# Substitutions in a minibinder against a TIGR00266 family protein

A phenylalanine sits in a glycine-rich loop of this TIGR00266 family protein, just beyond a strand that alternates hydrophobic and polar side chains. An 88-residue minibinder is modelled against that strand and loop. Every structure and binding outcome here is a computational prediction, not a measurement.

Target sequence: MQGAGSLPPQLSGTGAARADEIDYRIVGNDMQFVEVELDPGESAIAEAGALMYKDAAVQMDTVFGDGSHDGQGGSSGGLMGKLLSAGKRVVTGESMFTTVFTHAGSGKAKVAFAAPYPGTVLALRLSEHGGRLICQKDSFLAGARGVSLGIAFQRKILTGLFGGEGFIMQKLEGDGWVFVHAGGTVVERDLAPGERIDVDTGCVVAYHASVDMDVRRIAGLKSMFFGGEGVFLATLTGPGKVWMQSLPFSRMAGRMLQAAPQAGGQQRGEGSVLGGLGRLLDGDNRF

Starting binder: MTEEEVKALTEKYEIVADYPIDEDGDIVIINVLLDVYNEGTDESALDDLSEEQRKGIAKAVRKENKKEYGKNAKVNVEFKDGEEFDDD

Predicted structure:
């Protein structure tokens, strides 16, 4: 259906109507990853950089969220107008694109995905959760082709000419499997209608679309010492399920950046010790 | 106002932007809500901004979002006290 806009029509991503039926297994305890099994012609989509391993018969392509490739019509630094799924408009920022893995051979083939930090992989079938989940951008790992991704909302503090740190909540829509990574330990909570909890925004992993998330600013620069995630506090109001994480990636990354050397290895606590040990083993074992 | 003057405002104040994104047919609509605080406090600083400063911030916000989402996107800017700078 034509709108009044000037955007060219795109072929609908058929995945929003029905996702590929894939199989999977979750491997590990505190450092989990997911192995997906594909029949011929089936595909998985994944966050950039998530690939762990794949069978040779699985082809890998980097594409925008609906499997289409950008036609370059007036790109404004983003993926605007190029990301359509199931006939729905999906608006994304500059970081919304995926890698697609398609089994182009015969028999069954496997592809495995892992997040670059310790944690738990949640396997969630969208059809069992109302066809729509809201998920923190950093938590999406992978899903069946046909799952559509979009930005639900974002909030940030403006800096410079409007970069800045904040958070982005994505919407995951469709009927297929999605795999969401929770840093550290995952905790889930079923909220009754009107029941509220306050959660650090970095600790929010995902929630049912029926849950309301109201975000407020926490005053003071002390919250920024934790990688920016402590700048905002979320109040989540039921009804619906919420998944939370104990170790947000930005909190861990922020701690690592604070430990980065300024003068030398010995002044850094555990990182300096490990770095020094690694140099000794590597240098002494050169031959 | 120049971009450098707007940048200075983002360094003097803590400006919080909320970006709900909507659509009307093929047109992306971004309704930016801005709140302004004295740095490190919960104290509103909205009243400290002149009309010229608010216009400058709104113009810069519109420019950034049209760069990110395309020149055809509609970008409306509202300050939390209700003052609006809608995209025509």
């Amino acid at each position: 259906m034509q709108g009044a806009g000037s955007l060219p029509p795109q072929l609908s991503g058929t995945g929003a109507a029905r996702a590929d039926e894939i199989d999977y297994r979750i491997v590990g305890n505190d450092m989990q990853f997911v192995e997906v099994e594909l029949d011929p012609g089936e595909s998985a989509i994944a966050e950039a950089g998530a690939l762990m391993y794949k069978d040779a018969a699985v082809q890998m392509d980097t594409v925008f969220g609906d499997g289409s490739h950008d036609g370059q019509g007036g790109s404004s630094g983003g993926l605007m107008g190029k990301l359509l799924s199931a006939g729905k408009r999906v608006v994304t920022g500059e970081s919304m694109f995926t890698t697609v893995f398609t089994h182009a051979g015969s028999g069954k083939a496997k592809v495995a995905f892992a997040a670059p930090y310790p944690g738990t992989v949640l396997a969630l079938r969208l059809s069992e959760h109302g066809g729509r989940l809201i998920c923190q951008k950093d938590s999406f790992l992978a899903g069946a082709r046909g799952v559509s991704l979009g930005i639900a909302f974002q909030r940030k503090i403006l800096t410079g000419l409007f970069g800045g740190e904040g958070f982005i909540m994505q919407k995951l829509e469709g009927d297929g499997w999605v795999f969401v990574h929770a840093g550290g330990t995952v905790v889930e909570r079923d909220l009754a209608p009107g029941e509220r909890i306050d959660v650090d925004t970095g600790c929010v992993v995902a929630y049912h679309a029926s849950v309301d998330m109201d975000v407020r600013r926490i005053a003071g620069l002390k919250s920024m010492f934790f990688g920016g995630e402590g700048v905002f506090l979320a109040t989540l109001t039921g009804p619906g399920k919420v998944w939370m994480q104990s170790l947000p990636f930005s909190r861990m990354a922020g701690r690592m950046l604070q430990a980065a050397p300024q003068a030398g290895g010995q002044q850094r606590g555990e990182g300096s010790v490990l770095g020094g040990l690694g140099r000794l083993l590597d240098g002494d074992n050169r031959f | 106002m120049t971009e450098e003057e707007v940048k200075a405002l983002t360094e003097k104040y803590e400006i919080v932007a909320d970006y709900p994104i909507d659509e009307d047919g093929d047109i992306v609509i971004i309704n930016v809500l801005l709140d302004v605080y004295n740095e490190g406090t919960d104290e509103s600083a909205l009243d400290d901004l002149s009309e010229e400063q608010r216009k400058g911030i709104a113009k810069a916000v519109r420019k950034e979002n049209k760069k990110e989402y395309g020149k055809n996107a509609k970008v409306n800017v509202e300050f939390k006290d209700g003052e609006e700078f809608d995209d025509d």

The binder's first strand pairs with the target's backbone at Gln154, Lys156 and Leu158, while its two helices flank the loop phenylalanine, Phe162. Each variant is compared with the parent sequence, meaning the best design up to that point. Substitutions always refer to the binder.

## Y37V and V61A

Binder Tyr37, in the second strand, rests against target Arg217, and Val61, in the second helix, against Phe162. With Y37V and V61A, predicted binding comes out far weaker, so the parent sequence stays. No reliable pose emerges. Both side chains shrink, which plausibly removes support from the interface or the binder's own core.

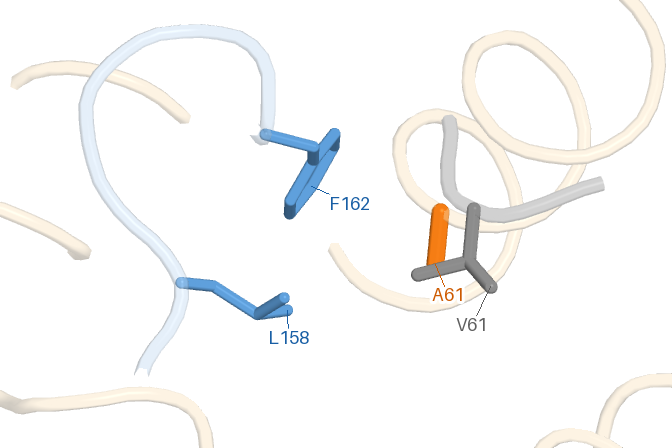
V61A is overlaid on the parent pose near Leu158 and Phe162, with the old side chain gray, the new one orange and target residues blue. Throughout, dashed lines are the polar contacts of just the one model drawn; some don't hold up in repeat predictions, and the text doesn't count them.

## D18E and V61F

Binder Asp18, in the first strand, forms a salt bridge with target Arg155, while Val61 meets Phe162. The D18E/V61F variant is predicted to bind worse and is dropped. Its placement is uncertain. Glutamate keeps the charge but reaches farther, and phenylalanine may crowd the space around Val61; either could be responsible.

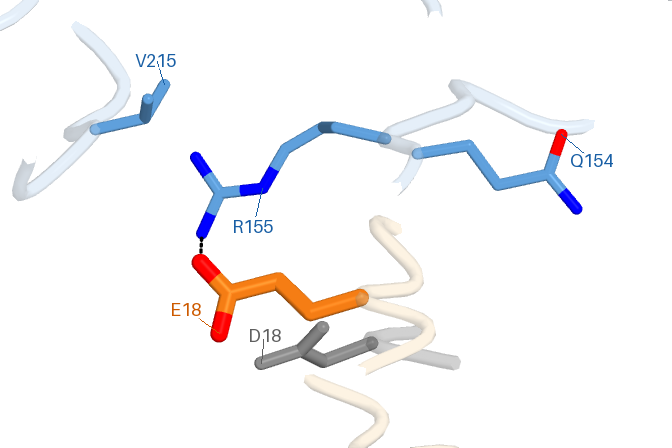
D18E is shown with target Gln154, Arg155 and Val215.

## Y37Q and Y69W

Binder Tyr37 lies on target Arg217, and Tyr69, in the second helix, grazes Thr92, Ile151 and Gln154. If Y37Q and Y69W are introduced, the target is expected to find a much looser partner, so neither is kept. Again there is no dependable pose. Both replacements of Tyr37 accompany large losses, suggesting that its ring matters, although neither was tested alone.

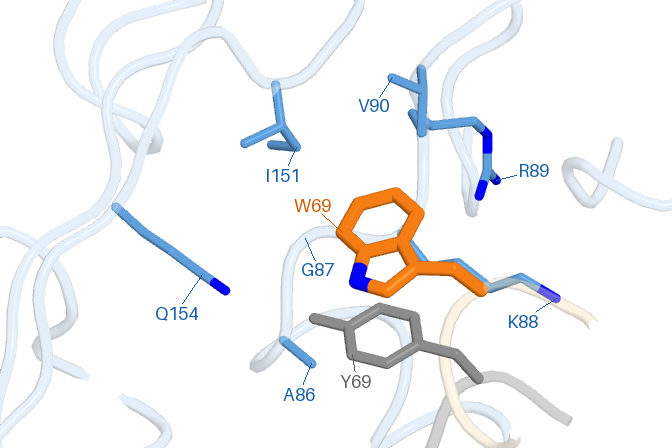
Y69W is shown with target Ala86 through Val90, Ile151 and Gln154.

## I27D and K67S

Neither binder Ile27, in the second strand, nor Lys67, in the second helix, touches the target consistently. With I27D and K67S, computed binding is about equal to that of the parent sequence, which is retained. The pose moves, but the new residues also lack lasting contacts, probably explaining the indifference.

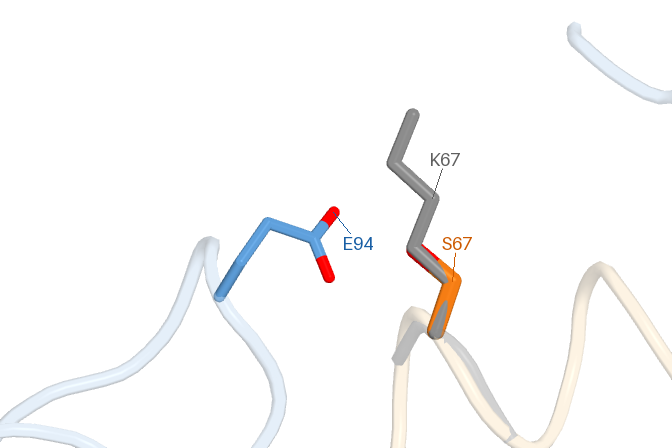
K67S is shown near target Glu94, with the parent binder overlaid on the new pose.

## P20I and A60L

Binder Pro20, in the first strand, has no persistent target contact; Ala60, in the second helix, sits against Phe162. The P20I/A60L variant is predicted to bind better and becomes the parent sequence.

The new residues make only glancing contacts, Ile20 with target Ala152 and Phe153, and Leu60 with Leu161. However, the binder repositions. Its Ile21 gains a backbone hydrogen bond with target Ala152, Asp18 reaches Phe153, and Glu14 pairs with Lys222, while the first helix gives up contacts with Leu161 and Phe162. Proline lacks an amide hydrogen and fits poorly in sheets, so removing it may let the strand pairing extend, though A60L could contribute too.

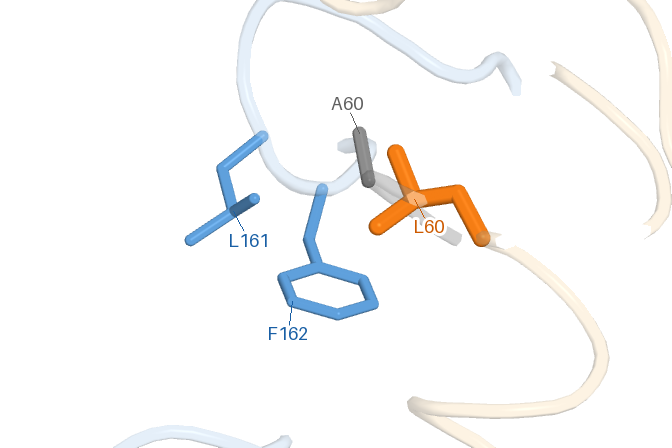
A60L is shown with target Leu161 and Phe162.

## I15D and D42T

Binder Ile15, in the first strand, meets target Leu158 through both backbone hydrogen bonding and side-chain packing. Loop residue Asp42 touches Ala219 and hydrogen-bonds to the Gly220 backbone. With I15D and D42T engineered in, the target is predicted to find a far looser partner, and the pair is discarded. No trustworthy pose results. A carboxylate beside leucine, replacing a good strand former, is the likelier cause, but D42T cannot be excluded.

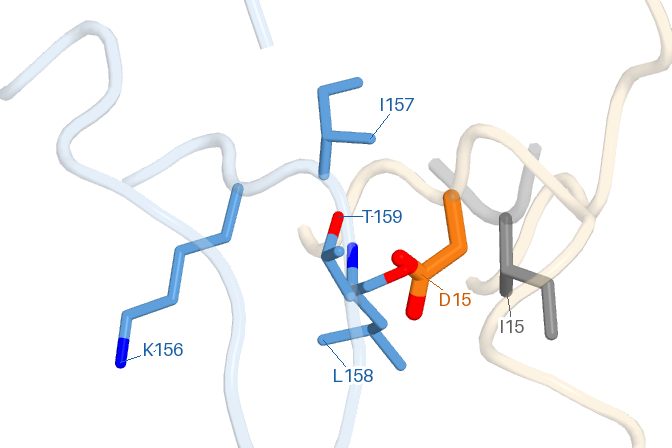
I15D is overlaid on the parent pose beside target Lys156 through Thr159.

## Y19N and I21F

In the first strand, binder Tyr19 pairs with the backbone of target Gln154 and leans on Gln154 and Lys156. Ile21 pairs with Ala152 and touches Ile151. With Y19N and I21F, modelled binding comes out stronger, and both carry forward.

The backbone pairing survives. Asn19 adds a hydrogen bond to target Gln154, and Phe21 spreads across Val91, Ile151, Ala152 and Phe153. Binder Tyr69 also settles against Thr92 and Ile151 and hydrogen-bonds to Gln154, while the Glu14 bridge to Lys222 and the Lys7 packing on Gly160 fade. An amide facing an amide and a ring covering a hydrophobic patch are both plausible benefits.

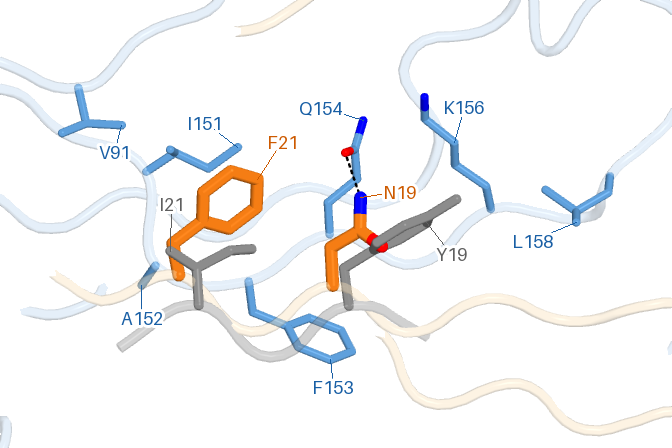
I21F and Y19N are shown with target Val91, Ile151 through Gln154, Lys156 and Leu158.

## K7L and N19Y

Binder Lys7, in the first helix, brushes target Gly160, and Asn19 hydrogen-bonds to Gln154. The K7L/N19Y variant is computed to bind far worse and is set aside.

Leu7 reaches target Leu161, and Tyr19 keeps the backbone pairing but trades the extra Gln154 bond for contact with Lys156. In the altered pose, binder Ile20 loses Phe153, and Phe21 no longer lies against Ala152 or Phe153. Either substitution may draw this end of the strand away from its patch.

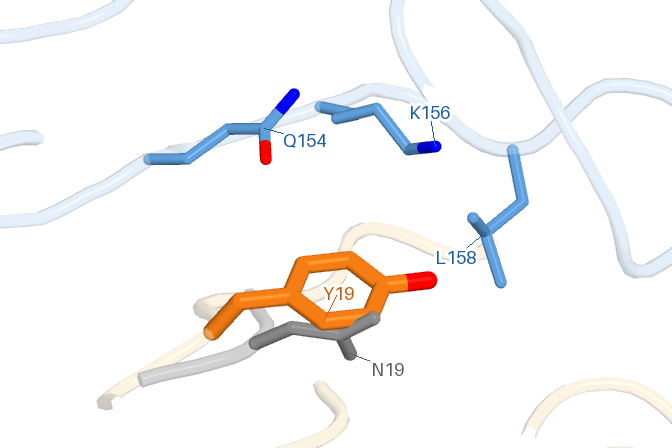
N19Y is shown with target Gln154, Lys156 and Leu158, with the parent binder overlaid on the new pose.

## D18Y and D42G

Binder Asp18 touches target Phe153 and forms a salt bridge with Arg155; Asp42 rests on Ala219. If D18Y and D42G are introduced, the target is expected to find a tighter partner, and this variant becomes the parent sequence.

Tyr18 gives up the salt bridge but lies against target Phe153, Arg155, Val215 and Phe232. Gly42 only skims Arg217, Ala219 and Gly220. Binder Glu14, Val16 and Asn19 gain packing against Arg217, Phe232 and Gln154 respectively, while Thr41 loses its hydrogen bond to Arg217. The surface around Arg155 is largely hydrophobic, so a ring probably suits it better than a carboxylate, though glycine's flexibility may also help.

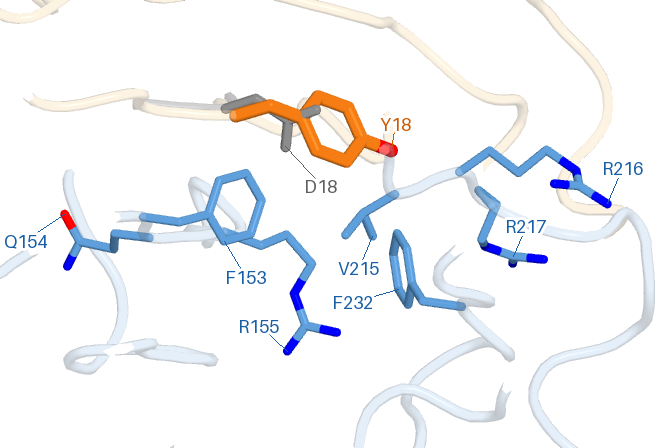
D18Y is shown with target Phe153 through Arg155, Val215 through Arg217, and Phe232.

## F21V and E39D

Binder Phe21 covers target Ile151 through Gln154, and loop residue Glu39 forms a salt bridge with Lys222. With F21V and E39D, predicted binding comes out weaker, leaving the parent sequence in place.

Asp39 preserves the bridge and adds a backbone hydrogen bond to target Lys222. Val21 keeps the strand pairing but no longer reaches Phe153 or Gln154, and binder Asn19 loses its extra bond to Gln154. Reduced coverage at position 21 seems the likelier cost.

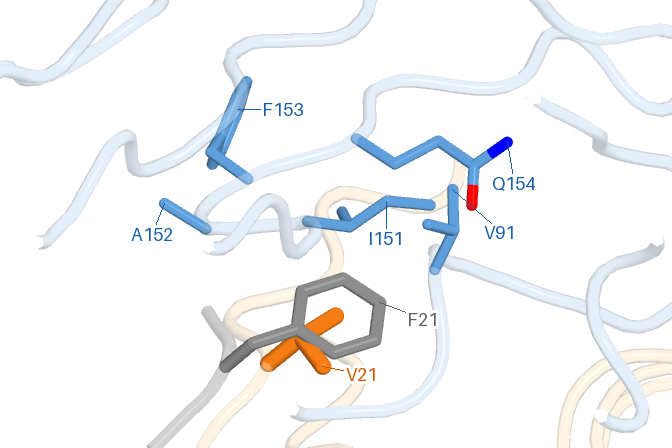
F21V is shown with target Val91 and Ile151 through Gln154.

## E14R and V16F

In the first strand, binder Glu14 forms a salt bridge with target Arg217, and Val16 nestles against Arg155 and Phe232. The E14R/V16F variant is predicted to bind far worse and is not kept.

The binder moves, bringing Arg14 to target Phe225 and Phe16 to Leu221, Met224 and Phe232, and its Thr41 loses a backbone bond with Gly220. Charge reversal beside Arg217 and excess bulk at position 16 could each displace it.

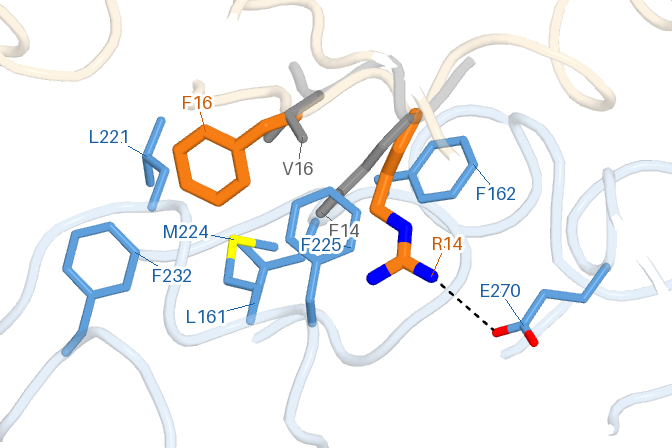
V16F and E14R are shown with target Leu161, Phe162, Leu221, Met224, Phe225, Phe232 and Glu270, with the parent binder overlaid on the new pose.

## V16I and L60A

Binder Val16 contacts target Arg155 and Phe232, and Leu60 now lies against Phe162. With V16I and L60A engineered in, the target is expected to find an essentially unchanged partner, so the parent sequence stands.

Ile16 additionally reaches target Arg217, and Ala60 still meets Phe162. As the pose adjusts, binder Gly42 takes over the Gly220 bond from Thr41, and Gly40 and Gly42 bond to Lys222 and Arg217 respectively. Unless the substitutions offset each other, leucine at position 60 appears dispensable, pointing to P20I as the source of the earlier gain.

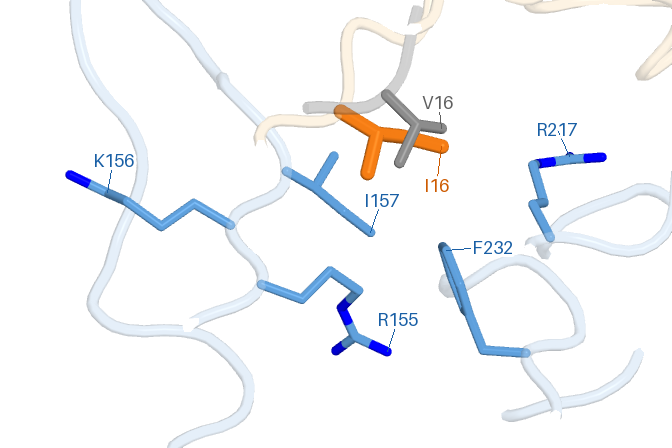
V16I is shown with target Arg155 through Ile157, Arg217 and Phe232.

## A17K and F21A

Binder Ala17, in the first strand, pairs with the backbone of target Lys156, while Phe21 covers Ile151 through Gln154. With A17K and F21A, computed binding comes out far weaker, and neither is retained.

Both backbone pairings persist. Lys17 presses against target Lys156 and Leu158, and Ala21 touches only Ala152. The shifted binder gains hydrogen bonds to Arg217 and Gly220, but its Tyr18 loses Phe232, Asn19 loses packing on Gln154, and Thr10 loses a bond to Gly160. Uncovering the hydrophobic patch and placing lysine beside lysine probably both hurt.

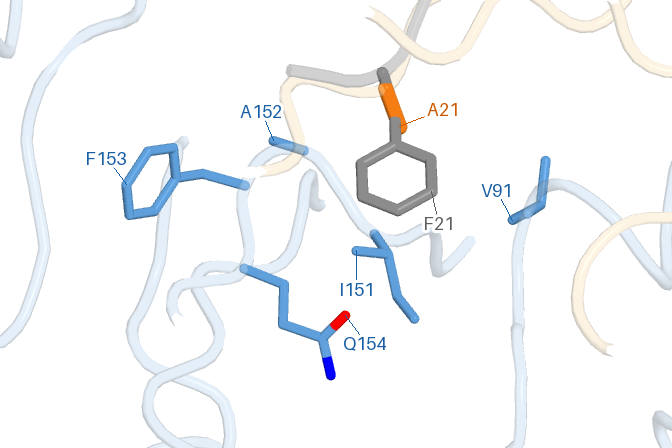
F21A is shown with target Val91 and Ile151 through Gln154.

## F21I and E39Y

Binder Phe21 lies across target Ile151 through Gln154, and Glu39 pairs with Lys222. The F21I/E39Y variant is predicted to bind worse and is dropped.

Ile21 touches the same residues as phenylalanine, so its contacts alone do not explain the decline. Tyr39 finds no stable partner. The lost salt bridge may be responsible, perhaps together with a poorer fit at position 21.

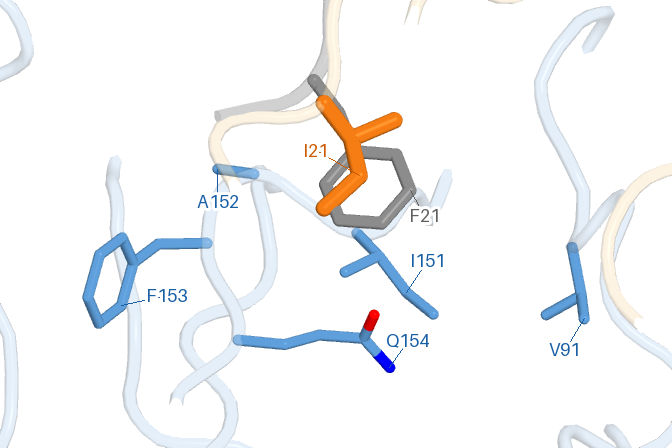
F21I is shown with target Val91 and Ile151 through Gln154.

## What this target wants from a binder

The best design carries D18Y, Y19N, P20I, I21F, D42G and A60L. It is predicted to bind far better than the starting binder, with a confidently modelled interface.

Final binder: MTEEEVKALTEKYEIVAYNIFDEDGDIVIINVLLDVYNEGTGESALDDLSEEQRKGIAKLVRKENKKEYGKNAKVNVEFKDGEEFDDD

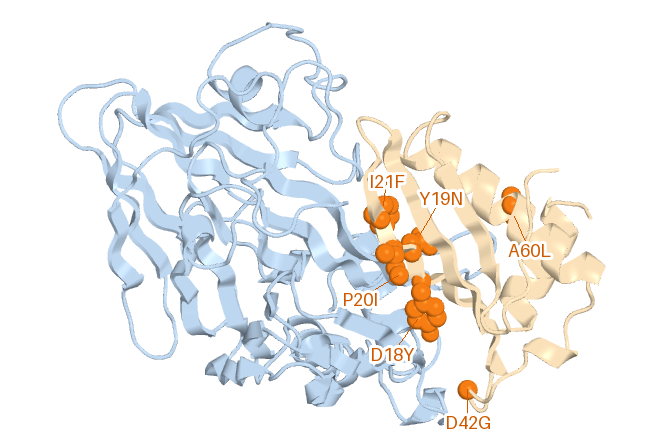
The whole final complex is shown with the target pale blue, the binder pale orange and side chains that differ from the start as orange spheres.

The predictions favor a proline-free strand whose positions 15, 17, 19 and 21 pair with the target's backbone at Leu158, Lys156, Gln154 and Ala152. Because substitutions came in pairs, individual side-chain preferences remain inferences. Aromatic rings suit binder position 18, against target Phe153, Val215 and Phe232, and position 21, over Ile151 through Gln154. Position 19 favors a small amide facing Gln154, position 15 a hydrophobe beside Leu158, and position 16 valine or isoleucine against Phe232.

Around that strand, the models favor acidic residues at binder positions 14 and 39, opposite target Arg217 and Lys222, and tyrosine at 37, against Arg217. Near target Phe162, valine is best left at binder position 61, while alanine or leucine serves at 60.

The predictions argue against charge at binder position 15, positive residues at 14 or 17, a bulky ring at 16 and small side chains at 21. New contacts elsewhere do not appear to compensate when the strand loses its hold around target Phe153.